Designing a minibinder for a STAS/SEC14 domain protein

The surface we want to cover belongs to a STAS/SEC14 domain-containing protein from Sphingomonadaceae. It is built from helices, strands and loops, and it offers a mixture of chemistry: aromatic rings and small alanines to rest against, exposed backbone for hydrogen bonds, and positively charged side chains.

Here is the target sequence: MIELKIDEPTGIIKAVGTGRWSIADVDAFFDKLEPIVANFRASGRPIRFLSDVTGADIQSPEVEARINAHSLQLHQPGDRSAVVVKNILHKAHARDAAVSPQAALFCSYSAAQTWLLAHDYKISA

And here is our starting minibinder, 63 residues long: MSVEELTEEEKEELRKKVRIEMADIAEVLKEAIATGGKTLSPEEFEVMAKQLVRLMRLYKRLS

Computed backbone of the complex, before any changes:
């Protein structure tokens, strides 16, 4: 299962992925995500994406390739994407499989969120 | 948050989470240094570094 939500206070687009996914699950997720991203771009809002997949299995190579294809097509310079994985083994796998190659990988949700919020952060002045 | 009110089991769980977060932040900072600042602006680097300092202080209190 892959769920999608906008965190309105921060403007971070958040996803939660659990379990094992089909090609249809991935396609349905990106079908929902694309209009949200298009609306953000039309509004001049930065794309900051946080994907929590700590509850997900390692996906099949076919599913990983489909995620990678969607992500590359959707990504633009200046976008920031963080993926939070279960542990360092899942992190190593994600690097090797090049899943969402424009994404930074984290094992800590809090580190990922700090990194995304720092992107456009202005020090109080 | 009152660290003194945590059980030893709760402290150990928090230590694990803090270590993982510190490692992630350190990796982000290390990449910025290795790329000569391509991956973080000075302002972003400061935000990440300040968070790392806060985590180190928390970790010390959990010891």
């Amino acid at each position: 299962m892959i769920e999608l939500k906008i965190d309105e206070p921060t403007g971070i687009i958040k996803a939660v992925g659990t379990g094992r996914w089909s090609i249809a699950d991935v396609d349905a997720f990106f079908d929902k995500l694309e209009p949200i991203v298009a609306n953000f771009r039309a509004s001049g809002r930065p794309i900051r994406f946080l994907s929590d997949v700590t509850g997900a299995d390692i996906q099949s190579p076919e599913v990983e390739a489909r995620i990678n294809a969607h992500s590359l097509q959707l990504h633009q310079p200046g976008d920031r994407s963080a993926v939070v994985v279960k542990n360092i083994l899942h992190k190593a796998h994600a690097r090797d499989a090049a899943v969402s190659p424009q994404a930074a990988l984290f094992c800590s949700y809090s580190a990922a969120q700090t990194w995304l919020l720092a992107h456009d952060y202005k020090i109080s002045a | 948050m009152s660290v003194e009110e945590l059980t030893e089991e709760e402290k150990e769980e928090l230590r694990k989470k803090v270590r993982i977060e510190m490692a992630d932040i350190a990796e982000v900072l290390k990449e910025a240094i290795a790329t000569g600042g391509k991956t973080l602006s000075p302002e972003e680097f400061e935000v990440m570094a300040k968070q790392l300092v806060r985590l180190m202080r928390l970790y010390k209190r959990l010891s």

Both the complex structures and the binding effects judged from them are computed, not measured.

On the binder's first helix, Ile20, Glu21, Asp24 and Val28 cover the target stretch from Phe106 to Ala111, while Asp24 and Glu27 form salt bridges. On its second helix, Glu44 pairs with target Arg80, and Val47, Met48 and Gln51 lie along target Thr114, Trp115 and Ala118. Each new design is made from the best design so far and compared with it.

We begin with Glu43His, on the second helix, where the glutamate only grazes target Ile123. The modelled interaction gets stronger, and we carry the replacement forward. The histidine hydrogen-bonds to the backbone of target Ala118 and Tyr121 and rests against His119 and Ile123. Binder Glu46, Val47 and Lys50 also reach Ile123, although Gln51 leaves target Thr114. A neutral ring may suit this edge of the site better than a carboxylate does.

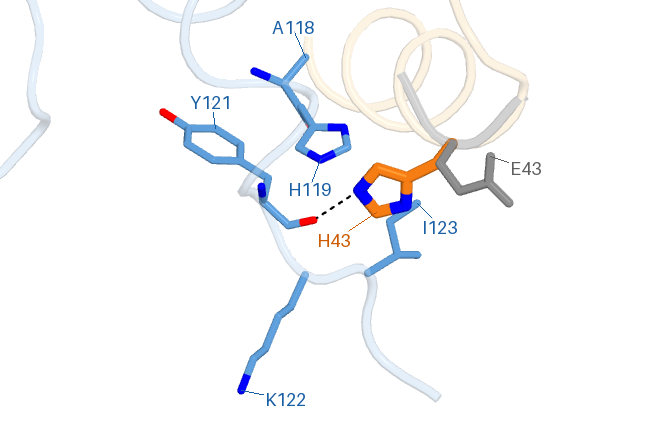
Glu43His beside target Ala118, His119, Tyr121 and Ile123, with the old side chain gray, the new one orange and target residues blue. These views use one predicted model apiece and draw its polar contacts as dashes; the text counts only contacts that most of the models share.

Next comes Glu27Ala, on the first helix, where the glutamate forms salt bridges with target Lys91 and Arg95. Computed binding stays about level, so we keep the glutamate. Alanine has no lasting contact, and binder His43 loses its backbone hydrogen bonds, but Ser41 and Glu44 gain bonds to target Asp120. Either these changes offset one another, or the lost contacts contribute little.

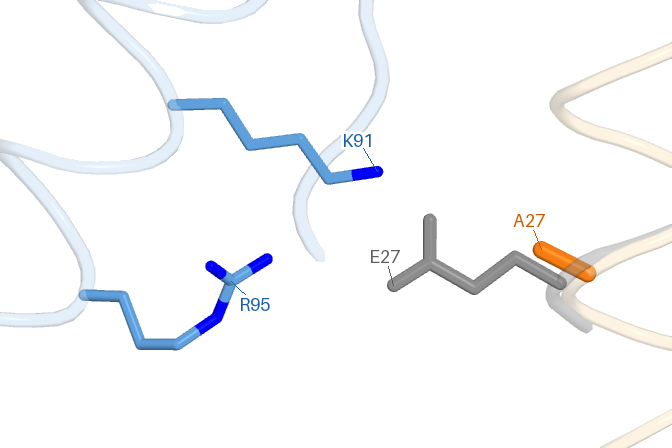
Glu27Ala with target Lys91 and Arg95.

Now take His43Leu/Glu44Tyr/Glu46Leu, all on the second helix. His43 bonds to the target backbone, Glu44 pairs with target Arg80, and Glu46 leans on target Ile123. The modelled interaction gets far weaker. The binder can no longer be placed reliably, so there are no new contacts to read. Losing polar partners is a plausible cause, but we cannot single out one replacement.

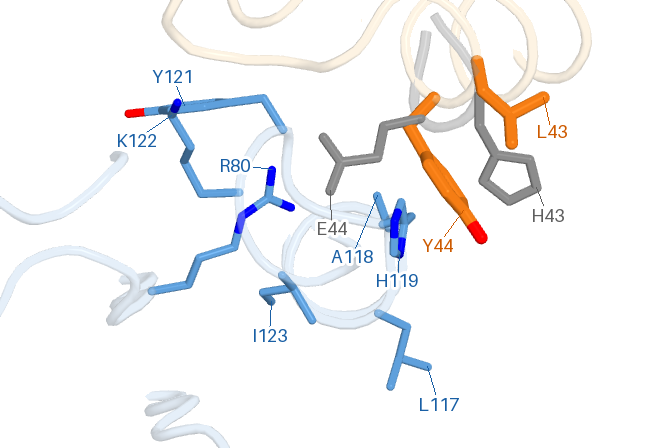
His43Leu/Glu44Tyr with target Arg80, Ala118, His119, Tyr121 and Ile123.

Glu21Arg/Glu44Lys/Val47Ser involves both helices. Glu21 hydrogen-bonds to target Ser110, Glu44 has its salt bridge, and Val47 sits against target Ala118, Tyr121 and Ile123. Computed binding goes down sharply, and the prediction settles on no trustworthy arrangement. A lysine facing target Arg80 would be expected to repel it, though the other replacements could matter as well.

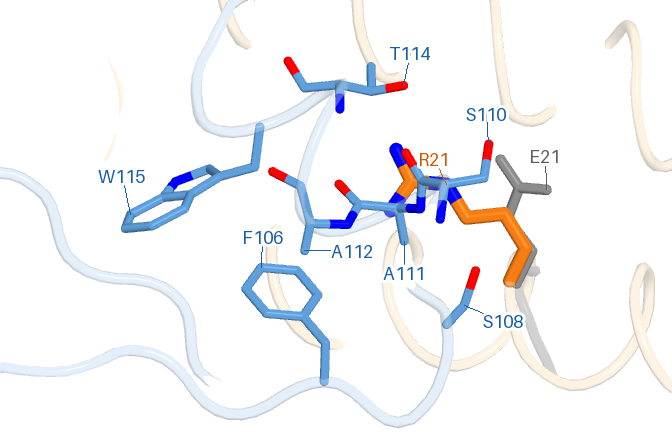
Glu21Arg laid onto the earlier design's pose, near target Ser108, Ser110 and Ala111.

Ser63Gln changes the binder's C-terminal residue, which has no regular partner on the target. The modelled interaction is essentially unchanged, and serine stays. Glutamine finds no partner either, presumably because this end lies outside the interface.

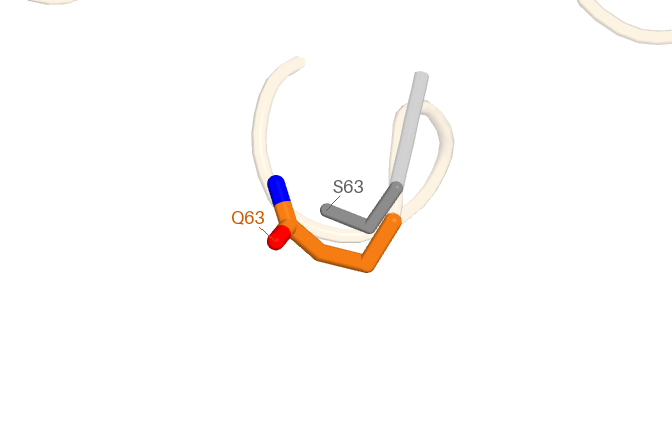
Ser63Gln, with no target residue near enough to draw.

In the loop between the helices we try Leu40Thr. The leucine just brushes target Arg80 and Trp115. Computed binding goes down a long way. Threonine brushes only Arg80, binder Glu44 gains a bond to the backbone of target Asp120, and His43 loses its hydrogen bonds. Similar shifts cost nothing overall with Glu27Ala, so the contacts explain this poorly. Perhaps leucine's hydrophobic bulk helps hold the loop and helices in position.

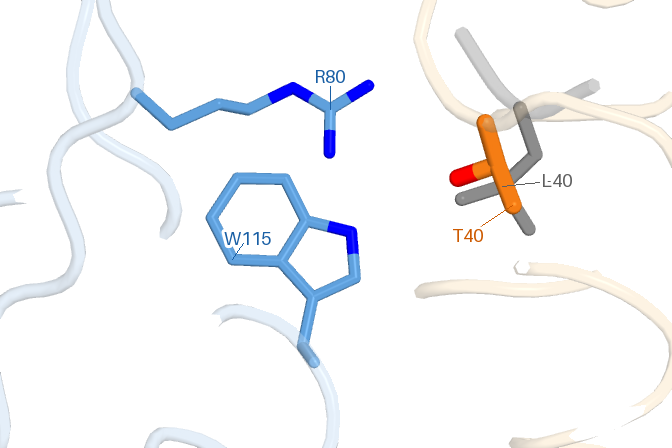
Leu40Thr with target Arg80 and Trp115.

Lys50Leu replaces a second-helix lysine that lies against target Ile123. There is no appreciable change in computed binding, and we leave the replacement behind. Leucine makes no steady contact, while binder Gln51 returns to target Thr114, which looks like an even trade of minor contacts.

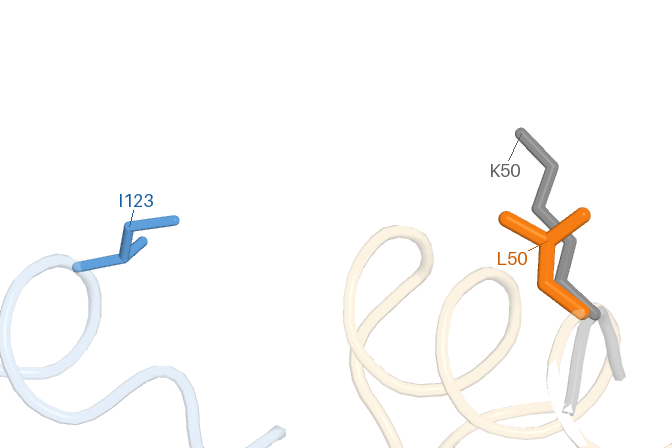
Lys50Leu with target Ile123.

Back on the first helix, consider Asp24Met. The aspartate pairs with target Lys91, hydrogen-bonds to the backbone of Cys107 and Ser108, and touches Phe106 and Ala111. The modelled interaction becomes much weaker, with no dependable placement of the binder. A short carboxylate can accept backbone hydrogen bonds while balancing a nearby positive charge. Methionine is longer and uncharged, and it probably cannot provide that anchor.

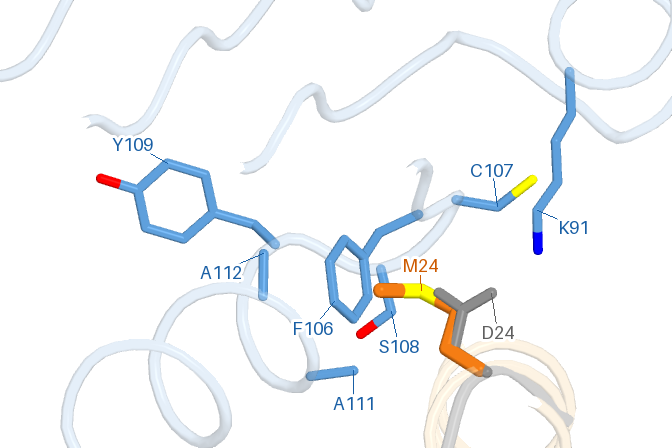
Asp24Met laid onto the earlier design's pose, by target Lys91, Phe106, Cys107 and Ser108.

Glu44Leu changes the second-helix glutamate that pairs with target Arg80 and lies against Ala118 and His119. Computed binding goes down steeply. Leucine still touches Arg80 and Ala118, but the salt bridge is gone, as are binder His43's hydrogen bonds. It appears that simply touching the arginine is no substitute for matching its charge.

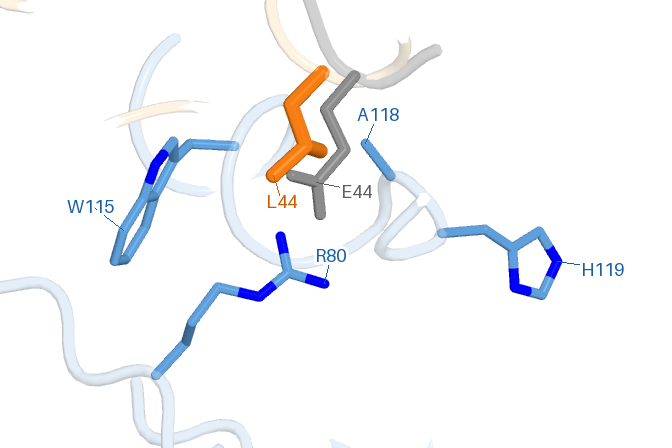
Glu44Leu with target Arg80, Trp115, Ala118 and His119.

Our next design is Glu12Lys/Leu14Lys/Glu46Ala. The first two positions, on the first helix, have no persistent target contact, while Glu46 touches target Ile123. Computed binding goes up, and this becomes the best design so far. None of the new side chains holds onto the target. Instead, binder Ile25 meets target Ala111 and Glu44 bonds to the backbone of target Asp120, while His43 gives up its hydrogen bonds. The benefit may come indirectly, through altered charge or helix seating, and we cannot assign it to any one replacement.

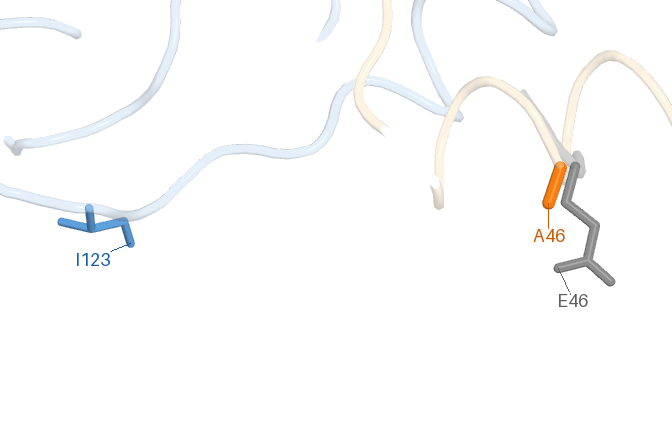
Glu46Ala with target Ile123.

With those replacements in place, we try Thr39Met in the loop, where the threonine now only skims target Arg80. The modelled interaction gets weaker. Methionine skims the same arginine, so the contacts offer no explanation. Threonine may be better at supporting the shape of the loop.

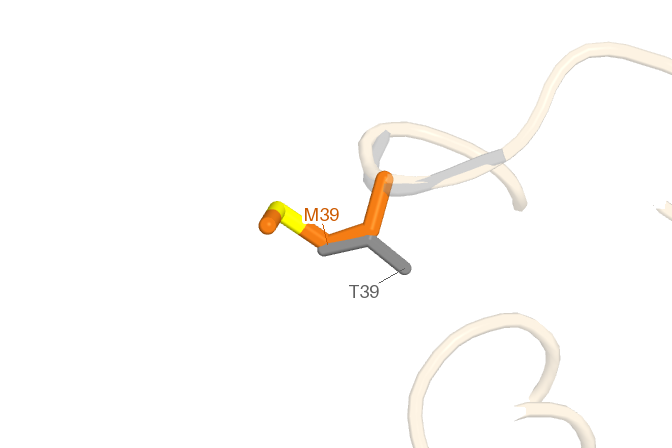
Thr39Met, with no target residue within drawing distance.

Glu21Arg/Leu40Asn/Gln51Met spans both helices and the loop. Glu21 bonds to target Ser110, Leu40 lightly touches target Arg80 and Trp115, and Gln51 rests on target Thr114. We see a large drop in computed binding, and the binder's position becomes uncertain. Another polar residue at position 40 recalls Leu40Thr, but this design cannot separate that effect from the others.

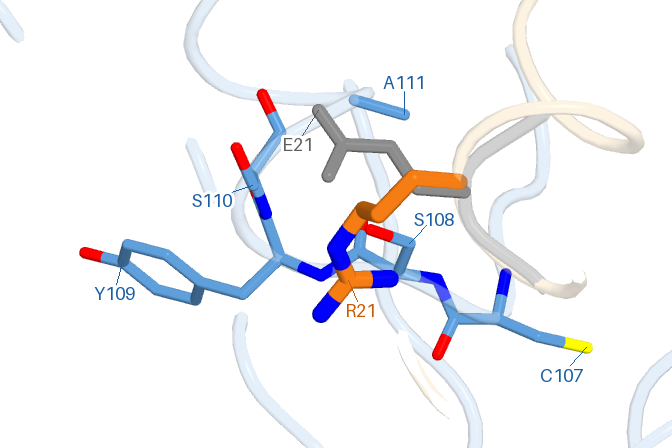
Glu21Arg superimposed on the earlier design's pose, with target Ser108, Ser110 and Ala111.

Then comes Glu21Ala/Glu27Tyr/Leu40Ile. Glu21 lies across target Ser108, Ser110 and Ala111, Glu27 pairs with target Lys91 and Arg95, and Leu40 has its glancing contacts. The modelled interaction is weaker. Alanine hardly reaches its neighbours, tyrosine finds no stable partner, and isoleucine touches much what leucine did. Since Glu27 could be removed earlier, the lost hydrogen bond to Ser110 is a reasonable suspect, though an unproven one.

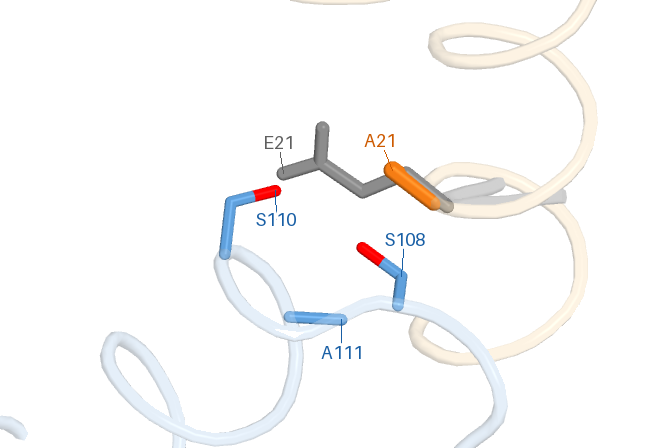
Glu21Ala with target Ser108, Ser110 and Ala111.

Glu21Phe/Asp24Leu/Glu27Thr replaces the first-helix acids that engage target Ser110, Lys91, Arg95 and the backbone at Cys107 and Ser108. Computed binding falls a great deal, and no convincing complex emerges. Judging from Asp24Met, losing the aspartate could be enough, although the whole acidic face goes at once here.

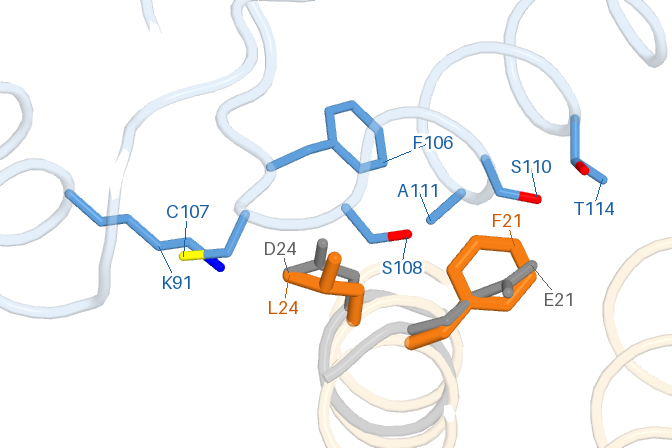
Glu21Phe/Asp24Leu laid onto the earlier design's pose, near target Lys91, Phe106, Ser108 and Ser110.

In Glu21Ser/Asp24Tyr/Met48Gln, two of those acids change along with the second-helix methionine that lies on target Thr114 and Trp115. The modelled interaction comes out far weaker, again without a reliable pose. Tyrosine is probably a poor fit for the aspartate's polar niche, and glutamine may be less suited than methionine to the tryptophan.

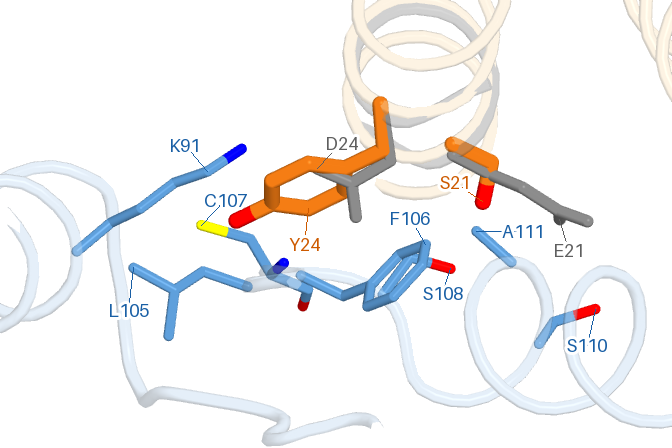
Glu21Ser/Asp24Tyr superimposed on the earlier design's pose, by target Lys91, Cys107, Ser108 and Ser110.

Now consider Asp24His/Met48Phe/Gln51Ala. Asp24 holds target Lys91 and the nearby backbone, Met48 touches target Thr114 and Trp115, and Gln51 also meets Thr114. Computed binding goes down heavily. The binder adopts a different pose, with histidine grazing target Thr114, phenylalanine against Phe106, Ala111, Thr114 and Tyr121, and alanine against Tyr121. The new aromatic packing apparently does not repay the loss of the original arrangement.

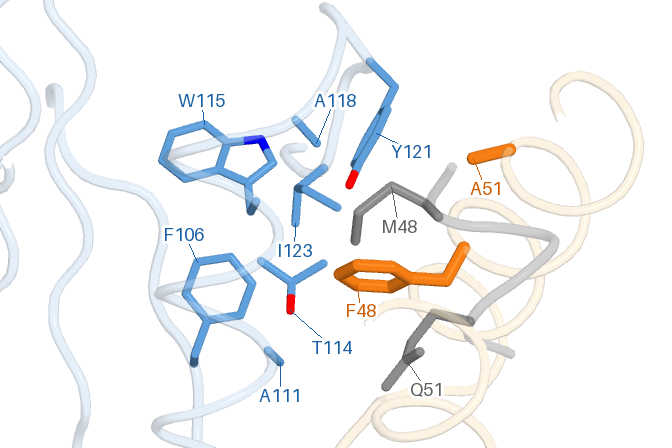
Met48Phe/Gln51Ala with target Phe106, Ala111, Thr114 and Tyr121.

Glu21Arg/Thr35Ser/Glu44Asp alters the partner of target Ser110, a first-helix threonine without steady contacts, and the glutamate that links target Arg80 and Asp120. The modelled interaction gets much weaker. The pose changes, the new arginine and serine hold nothing, and aspartate only brushes target His119. Aspartate keeps the charge but may lack the reach. Bear in mind, though, that Glu21Arg has accompanied a large predicted loss each time it appears.

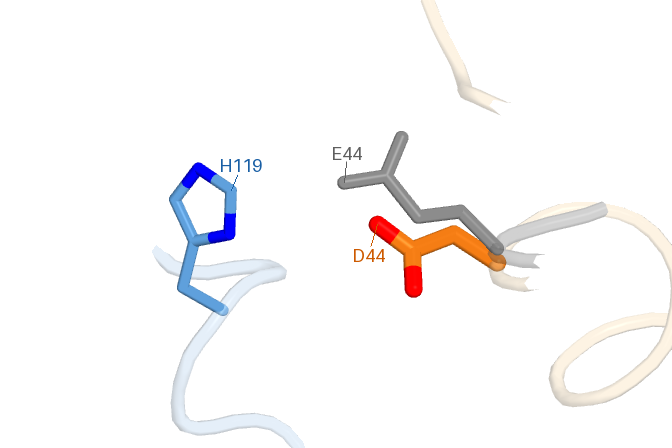
Glu44Asp near target His119, with the old binder laid onto the new pose.

We return to Glu44Leu, now in a design where the glutamate bonds to the backbone of target Asp120 as well as pairing with Arg80. Computed binding goes far down. Leucine settles against target Trp115, Ala118 and His119 but makes neither polar interaction, and binder Ile25 leaves target Ala111. The same result in two backgrounds suggests that the carboxylate matters here.

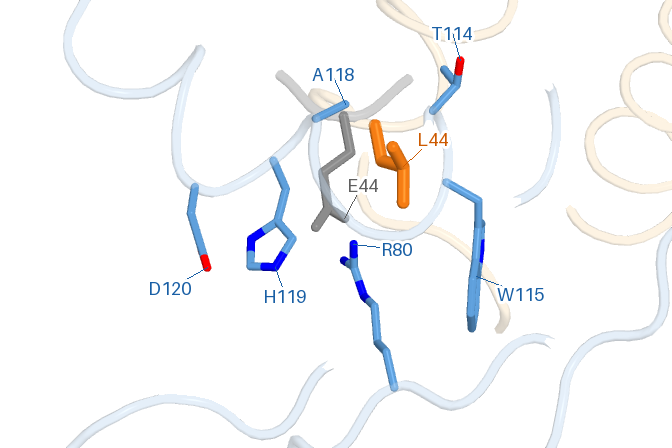
Glu44Leu with target Arg80, Trp115, Ala118, His119 and Asp120.

The best design overall is therefore Glu12Lys/Leu14Lys/Glu43His/Glu46Ala. Its interface is predicted with confidence, and its modelled interaction is far stronger than that of the starting design.

Here is its sequence: MSVEELTEEEKKEKRKKVRIEMADIAEVLKEAIATGGKTLSPHEFAVMAKQLVRLMRLYKRLS

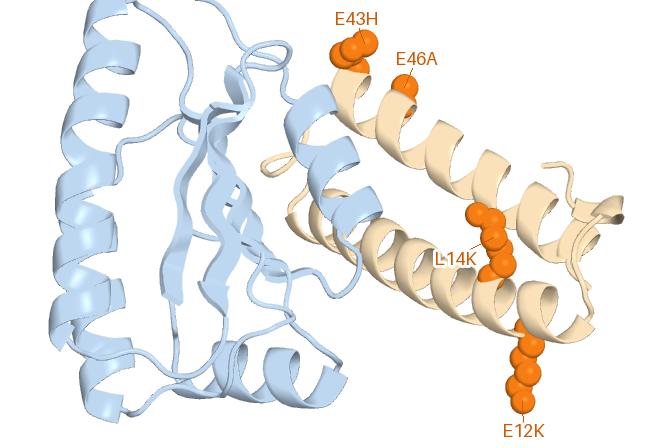
The whole final complex, with the target pale blue, the binder pale orange and side chains that differ from the start as orange spheres.

So what does this target want from a binder? The predictions favor an acidic anchor on each helix: aspartate at position 24, for target Lys91 and the backbone of Cys107 and Ser108, and glutamate at position 44, for target Arg80 and Asp120. Around them, hydrophobic Ile20, Ile25, Val28, Val47 and Met48 cover the target from Phe106 to Ala118, and Glu21 bonds to target Ser110, although none of these is tested alone. In the binder's loop, the predictions prefer Thr39 and Leu40 despite their scant contacts.

There seems to be more freedom at binder positions 27, 50 and 63. The predictions also favor histidine over glutamate at 43, even though its hydrogen bonds do not persist, and lysines at 12 and 14 together with alanine at 46. They argue against trading either anchor for a hydrophobic side chain or making position 40 polar and, less directly, against arginine at 21 or a shorter acid at 44.